# A nanobody against a Rhizobium DUF6894 protein

The target is a DUF6894 domain-containing protein from Rhizobium, possibly a single domain of it.

Target sequence: MKRYFFHVRNGPIFFQDLEGSIVKDLEAAIDEAQRSVKEIVADSTASGKPIGGQQFEIVDEAGIVWAIIQFKAFIPHSGAEALEWI

Starting nanobody: QVQLVESGGGLVQAGGSLRLACIASGRTLDNYVIAWFRQAPGKEREFVAAILWRRSLRYYGESVKGRFTISRDNAKNTVYLQMNRLKPEDTAVYFCAADRLGGISEEELSEAEFWGQGTQVTVSS

The two are predicted to dock like this:
Amino acid sequence: MKRYFFHVRNGPIFFQDLEGSIVKDLEAAIDEAQRSVKEIVADSTASGKPIGGQQFEIVDEAGIVWAIIQFKAFIPHSGAEALEWI
Amino acid sequence: QVQLVESGGGLVQAGGSLRLACIASGRTLDNYVIAWFRQAPGKEREFVAAILWRRSLRYYGESVKGRFTISRDNAKNTVYLQMNRLKPEDTAVYFCAADRLGGISEEELSEAEFWGQGTQVTVSS
Repeated sequence: MKRYFFHVRNGPIFFQDLEGSIVKDLEAAIDEAQRSVKEIVADSTASGKPIGGQQFEIVDEAGIVWAIIQFKAFIPHSGAEALEWI
Repeated sequence: QVQLVESGGGLVQAGGSLRLACIASGRTLDNYVIAWFRQAPGKEREFVAAILWRRSLRYYGESVKGRFTISRDNAKNTVYLQMNRLKPEDTAVYFCAADRLGGISEEELSEAEFWGQGTQVTVSS
């Protein structure tokens, strides 16, 4: 079990996850973030709101960024995951 | 449809504390950003703080970092702004605003979909 932080960045705007979540491993953290993004994108699409340049940044307790998940990659027509390993 | 009602404004001496509440109704806020803005007379509206409801992710304006804390209470569908070490410069009307996470940048937070009517905060020296 490890603690990961799920920050959301949109350019200069940076929403910090101050609490973090305890998950099994990095793969579980990525799965959770991807599920969240799918829900956010679906909700925005249903509301007619465009998806901007938002991304999740998955960070460990040492402040190391392990993954970046771009919201735009989950728009239905994109066809590809925007997972970036760091 | 989201309706927002602010409360908790008032008069306080410099160095004091005040807690604002933003009560939301009409639906769940799971995918919303709830933000506080403030506007002093003759000044442009200023971003104060924001919270993403789903994960309690927080973002603070530079002028309030370390003094203000934003939080939420799911059971009451309420977002709080705890304001500590208040200064006369914090005097303003404080507005609660809500918009969906997916389409908002800092420049577009002022164009939020839903707004409260505001609550006056006055900090005397």

The nanobody's CDR2 lies along a target strand: binder L57 and Y59 flank target F15, and the backbone of binder R58 pairs with target Q16. Binder R54, R55 and R100 form salt bridges with E39, E32 and D43 on a target helix, while CDR3 also reaches target K49 and Q54.

Numbering is sequential along each chain and follows no antibody scheme. All structures and binding outcomes here are computed, with none measured. Each variant is compared with the parent sequence, meaning the best design up to that point.

## 1. I51→P

Against the parent sequence, I51→P is predicted to make a poorer binder. This CDR2 residue only grazes target F15, yet the variant has no reliable pose. Proline removes a backbone NH and may distort the strand supporting the loop.

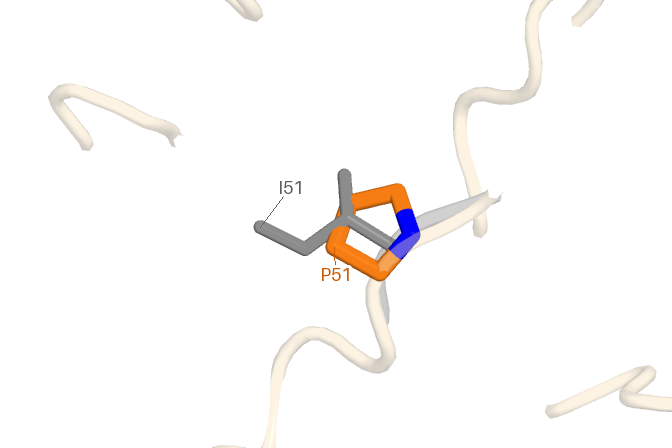
I51→P overlaid on the parent's pose, with the old side chain gray and the new one orange; target residues, blue in close-ups, are too distant to appear. These views use one predicted model apiece and draw its polar contacts as dashes; some don't hold up in repeat predictions, and the text doesn't count them.

## 2. L57→V and I104→L

In the variant with L57→V and I104→L, the predicted hold on the target is weaker. In the parent, CDR2's L57 rests on target V8, F15, Q16 and D17, and the backbone of CDR3's I104 hydrogen-bonds to target N10 and Q54. Both mutations keep hydrophobicity but alter branching. The variant cannot be placed with confidence, and either could be responsible.

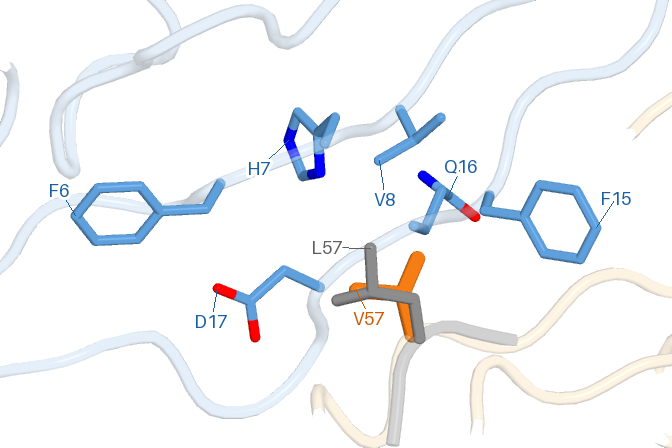
L57→V overlaid on the parent's pose, beside target V8, F15, Q16 and D17.

## 3. L101→E and E113→R

With L101→E and E113→R, both in CDR3, the binder is expected to bind far more avidly. E101 keeps the leucine's contact with target I40 but loses target F71 and the backbone bond to Q54. E113 only brushed target K49, whereas R113 hydrogen-bonds to the backbone of target S47.

Elsewhere, binder N31 gains target I40 and binder L52 gains target V8 and F15, while binder V33 leaves F15. The interface seems to resettle, and neither mutation can be credited alone. Both are carried forward.

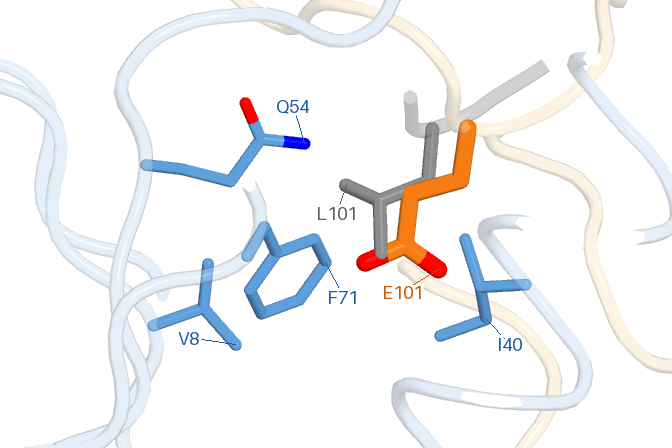
L101→E among target V8, I40, Q54 and F71.

## 4. Y59→F

Y59→F renders the binder much less potent in its predicted binding. The CDR2 tyrosine lies across target I13, F14 and F15, and the variant yields no dependable pose. Only a hydroxyl is removed, and the parent's contacts do not explain so large an effect.

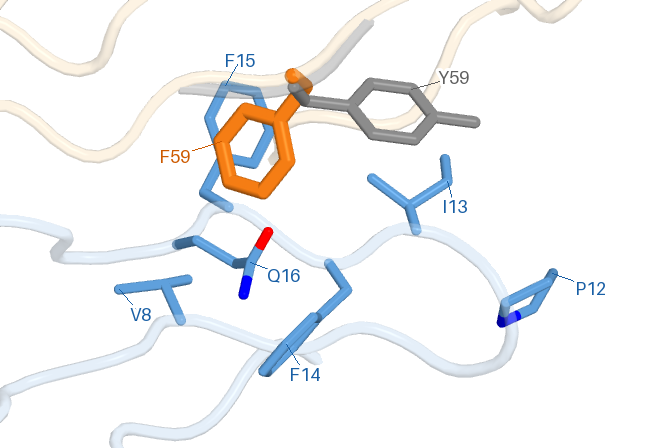
Y59→F overlaid on the parent's pose, next to target I13, F14 and F15.

## 5. R58→T

Compared with the parent sequence, R58→T is predicted to make a better binder. This CDR2 position loses its salt bridge to target E19 but retains the backbone pairing with target Q16. The bridge therefore appears dispensable, and threonine's preference for extended backbones may suit the pairing. T58 joins the parent sequence.

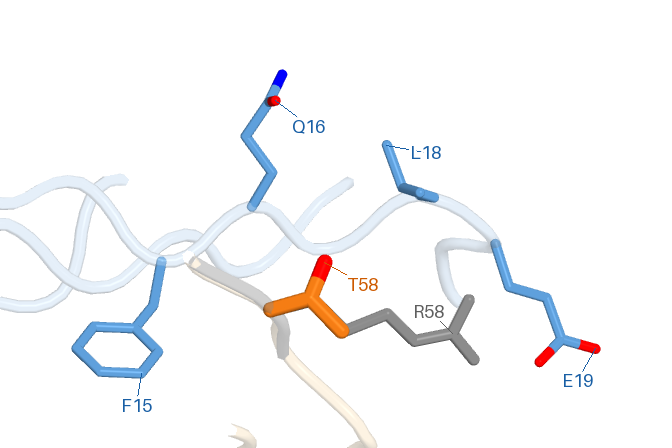
R58→T near target F15, Q16, L18 and E19.

## 6. L57→P

In the L57→P variant, the modelled hold is stronger. Proline gives up the leucine's reach to target H7 and V8 but stays against F15, Q16 and D17, and binder R54 gains contact with target I40. The ring may fix CDR2 in a useful shape, outweighing the lost packing. P57 is retained.

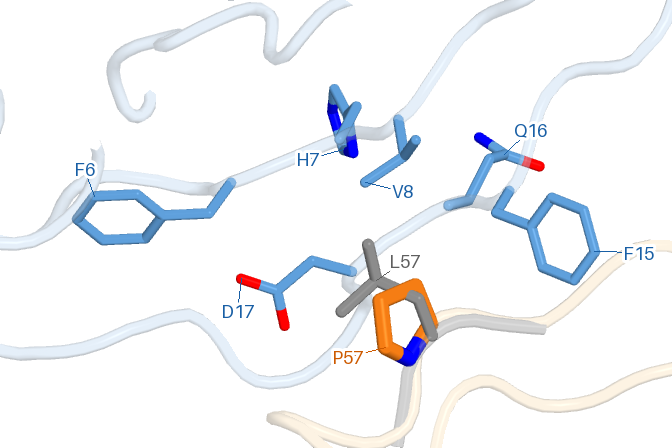
L57→P with target H7, V8, F15, Q16 and D17.

## 7. T58→Q

With T58→Q, the binder is expected to bind about as before. The backbone bond to target Q16 persists, and glutamine adds packing against target L18. However, binder P57, R100 and E106 lose contact with target Q16, S44 and I13, respectively. Gain and losses may cancel, and the parent keeps T58.

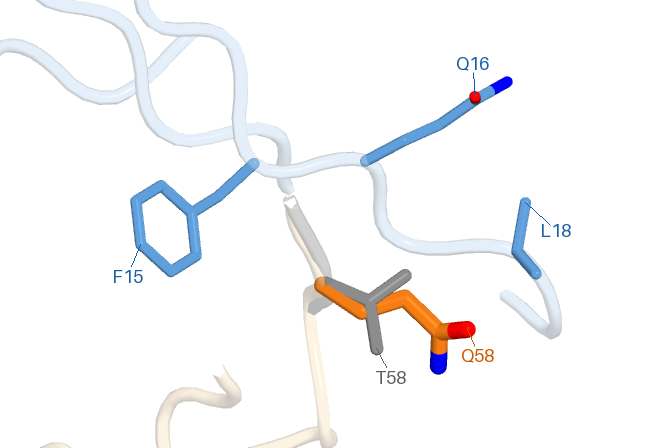
T58→Q alongside target F15, Q16 and L18.

## 8. G103→H

G103→H lowers the binder's predicted potency. This CDR3 glycine skims target K49, P50, G52 and Q54. Histidine leans on K49, but binder N31 loses target I40 and D43, and binder R54 also loses I40. Accommodating a side chain here may shift the binder away from the helix.

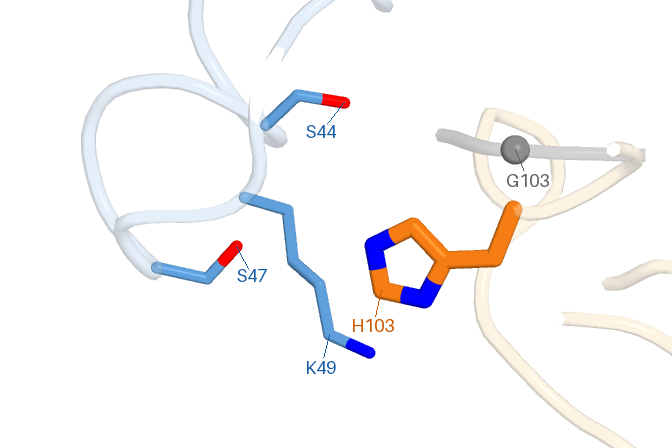
G103→H near target S44, S47 and K49, with the parent overlaid on the variant's pose.

## 9. N31→I and T58→P

Against the parent sequence, N31→I with T58→P is predicted to give a far poorer binder, and no trustworthy pose emerges. Isoleucine removes the polar amide from a CDR1 residue lying against target I40 and D43. Proline constrains the backbone that pairs with target Q16 and removes its NH. Either could do harm, and the variant does not separate them.

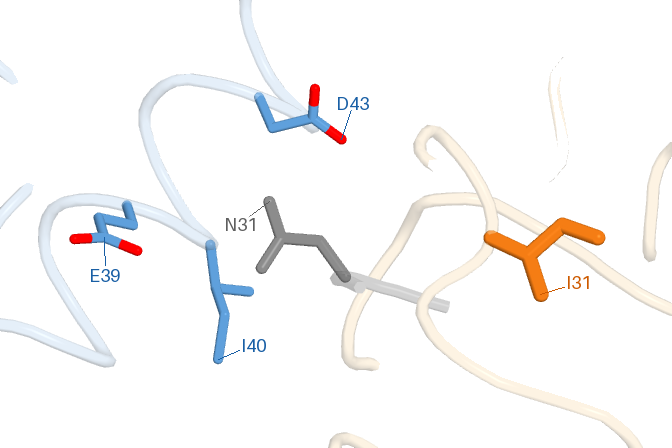
N31→I overlaid on the parent's pose, facing target E39, I40 and D43.

## 10. G103→S

In the G103→S variant, the computed hold is weaker. Serine adds a backbone bond with target P50, and binder I104 trades packing on target N10 for a backbone hydrogen bond to it. Binder R100 loses target S44. Since even a small side chain is unfavorable, the loop may depend on glycine's backbone freedom.

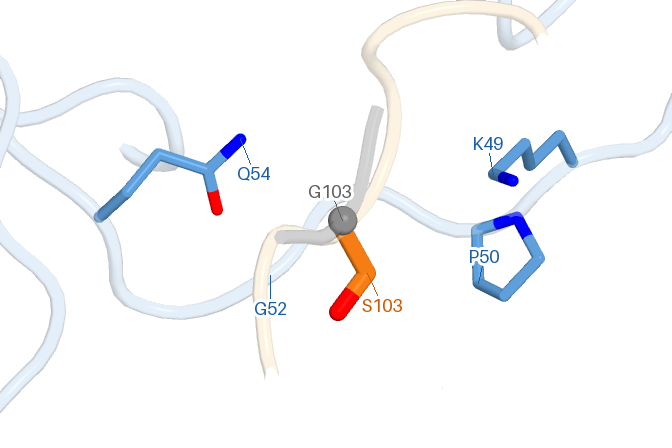
G103→S beside target K49, P50, G52 and Q54.

## 11. Y59→T and R113→Y

With Y59→T and R113→Y, the binder is expected to bind far less avidly. T59 still touches target F15 and hydrogen-bonds to the backbone of F14, but loses the tyrosine's packing on I13 and F14. R113 by now only grazes target S47, and Y113 finds no lasting partner.

Binder R100 gains a hydrogen bond to S47 but leaves target S44, while binder R54 and D99 lose packing on target I40 and K49. Reduced cover of the hydrophobic strand is a plausible cause, though Y113 may contribute.

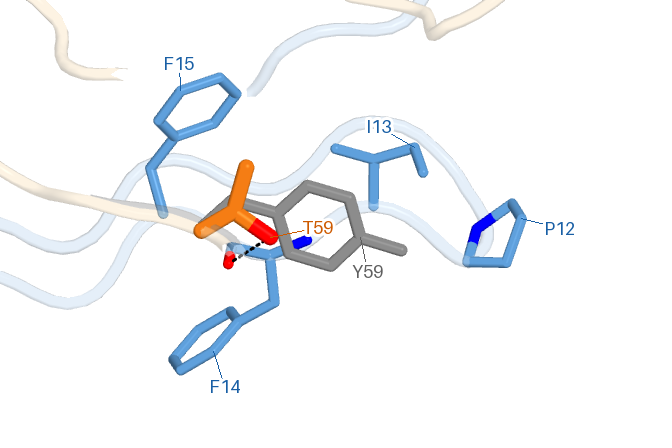
Y59→T against target P12, I13, F14 and F15.

## 12. G103→L

G103→L renders the binder much less potent in the prediction. Leucine makes only glancing contact with target K49. Binder N31 again loses target I40 and D43, and binder D99 no longer packs against K49. As with histidine and serine, the inference is that this loop fits best without a side chain here.

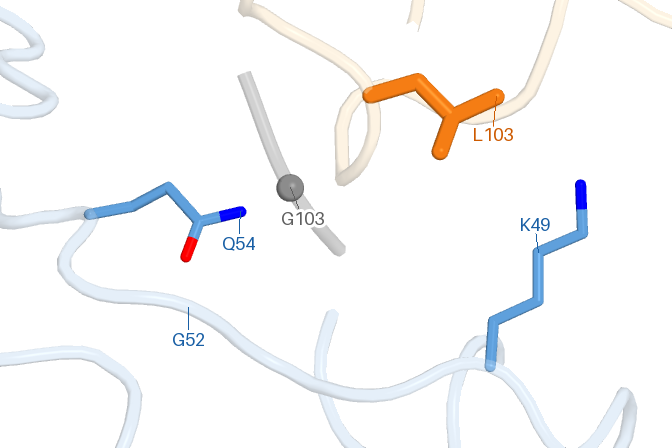
G103→L near target K49, G52 and Q54.

## 13. L52→I and Y59→L

Relative to the parent sequence, L52→I with Y59→L is predicted to leave binding about unchanged. In CDR2, I52 keeps target V8 and F15, while L59 keeps I13 and F15 but loses F14. Binder R100 gains a hydrogen bond to target S47, and binder R54, R100 and I104 lose some packing.

At least alongside I52, position 59 seems to need neither ring nor hydroxyl, which leaves the phenylalanine result unexplained. The parent stands.

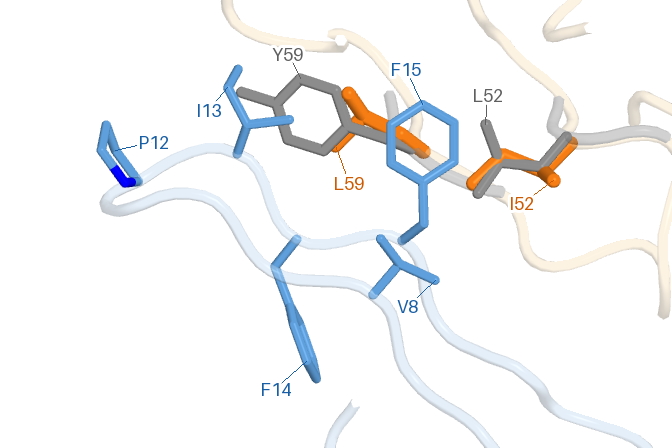
Y59→L and L52→I with target V8, I13, F14 and F15.

## 14. E108→R

In the E108→R variant, the predicted hold is much weaker, and the pose is uncertain. The CDR3 glutamate sits at the fringe of target K49 and G52. Reversing its charge may turn attraction to the lysine into repulsion, or disturb the loop itself.

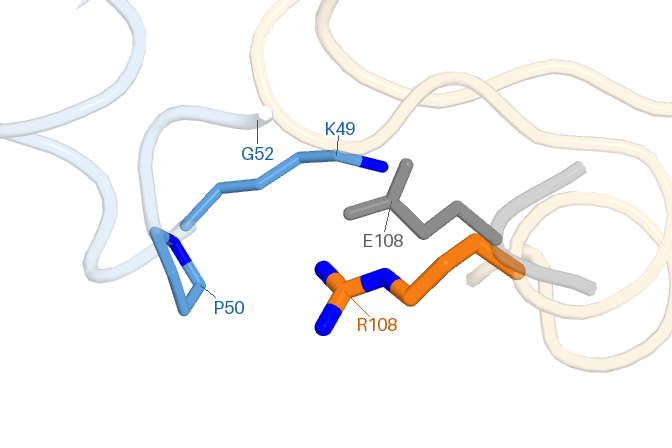
E108→R overlaid on the parent's pose, near target K49, P50 and G52.

## 15. R113→T

With R113→T, the binder is expected to bind much as before. Arginine's marginal contact with target S47 disappears, and threonine makes no persistent replacement. Arginine thus appears unnecessary here, although the parent keeps it.

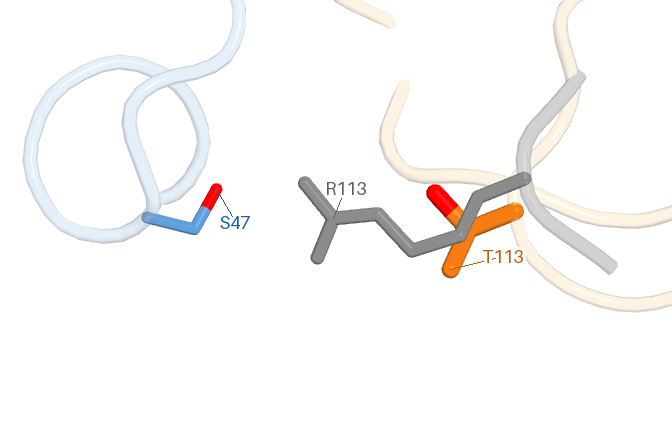
R113→T near target S47.

## 16. I104→V and R113→Y

Together, I104→V and R113→Y reduce the binder's predicted potency. The shorter valine keeps target F15 and Q54 but no longer reaches N10. Y113 again has no stable contact, and binder R100 loses target S44. Lost packing may explain the decline, but tyrosine's share is unresolved.

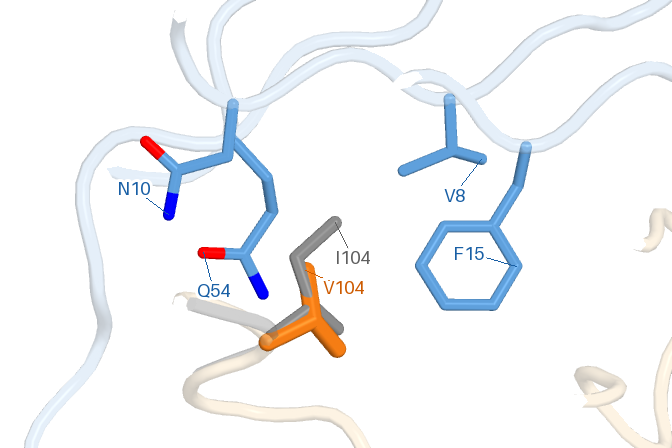
I104→V among target V8, N10, F15 and Q54.

## What this target wants

The best design carries L57→P, R58→T, L101→E and E113→R. It has a confidently modelled interface and is predicted to bind far better than the starting nanobody.

Final sequence: QVQLVESGGGLVQAGGSLRLACIASGRTLDNYVIAWFRQAPGKEREFVAAILWRRSPTYYGESVKGRFTISRDNAKNTVYLQMNRLKPEDTAVYFCAADREGGISEEELSEARFWGQGTQVTVSS

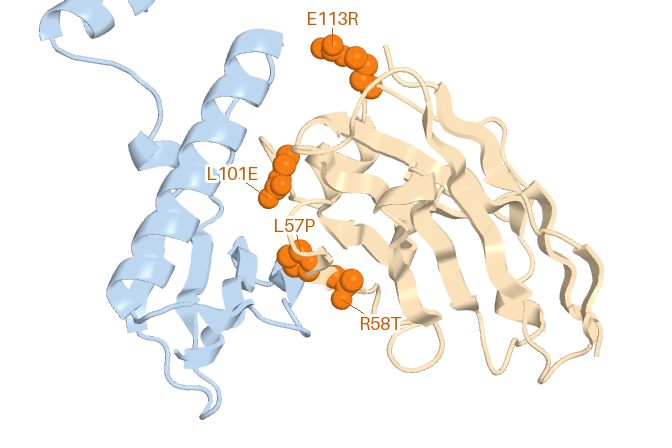
The final complex, with the target pale blue, the binder pale orange and the side chains that differ from the start as orange spheres.

On the strand face, the predictions favor hydrophobic cover of target V8, I13 and F15, supplied by binder V33, A50, L52, P57, Y59 and I104. Proline is preferred to the original leucine at binder position 57. Position 58 maintains backbone pairing with target Q16, using threonine or glutamine. Tyrosine is the safest choice at 59, with leucine tolerated alongside I52.

Elsewhere, the favored design matches charges: binder R54, R55 and R100 meet target E39, E32 and D43, and binder D99 meets target K49, although none was varied. Binder N31 and E101 rest on target I40. The backbone of binder E101 and G102 hydrogen-bonds to target Q54, and the neighboring binder position 103 does best as glycine. Binder position 113 accepts arginine or threonine.

The predictions disfavor proline at binder position 51, phenylalanine at 59, arginine at 108 and every side chain tried at 103. The pairs L57→V with I104→L, N31→I with T58→P, and R113→Y with either Y59→T or I104→V also fare poorly. Across these variants, the predictions favor preserving the fit of the whole interface over adding an isolated contact.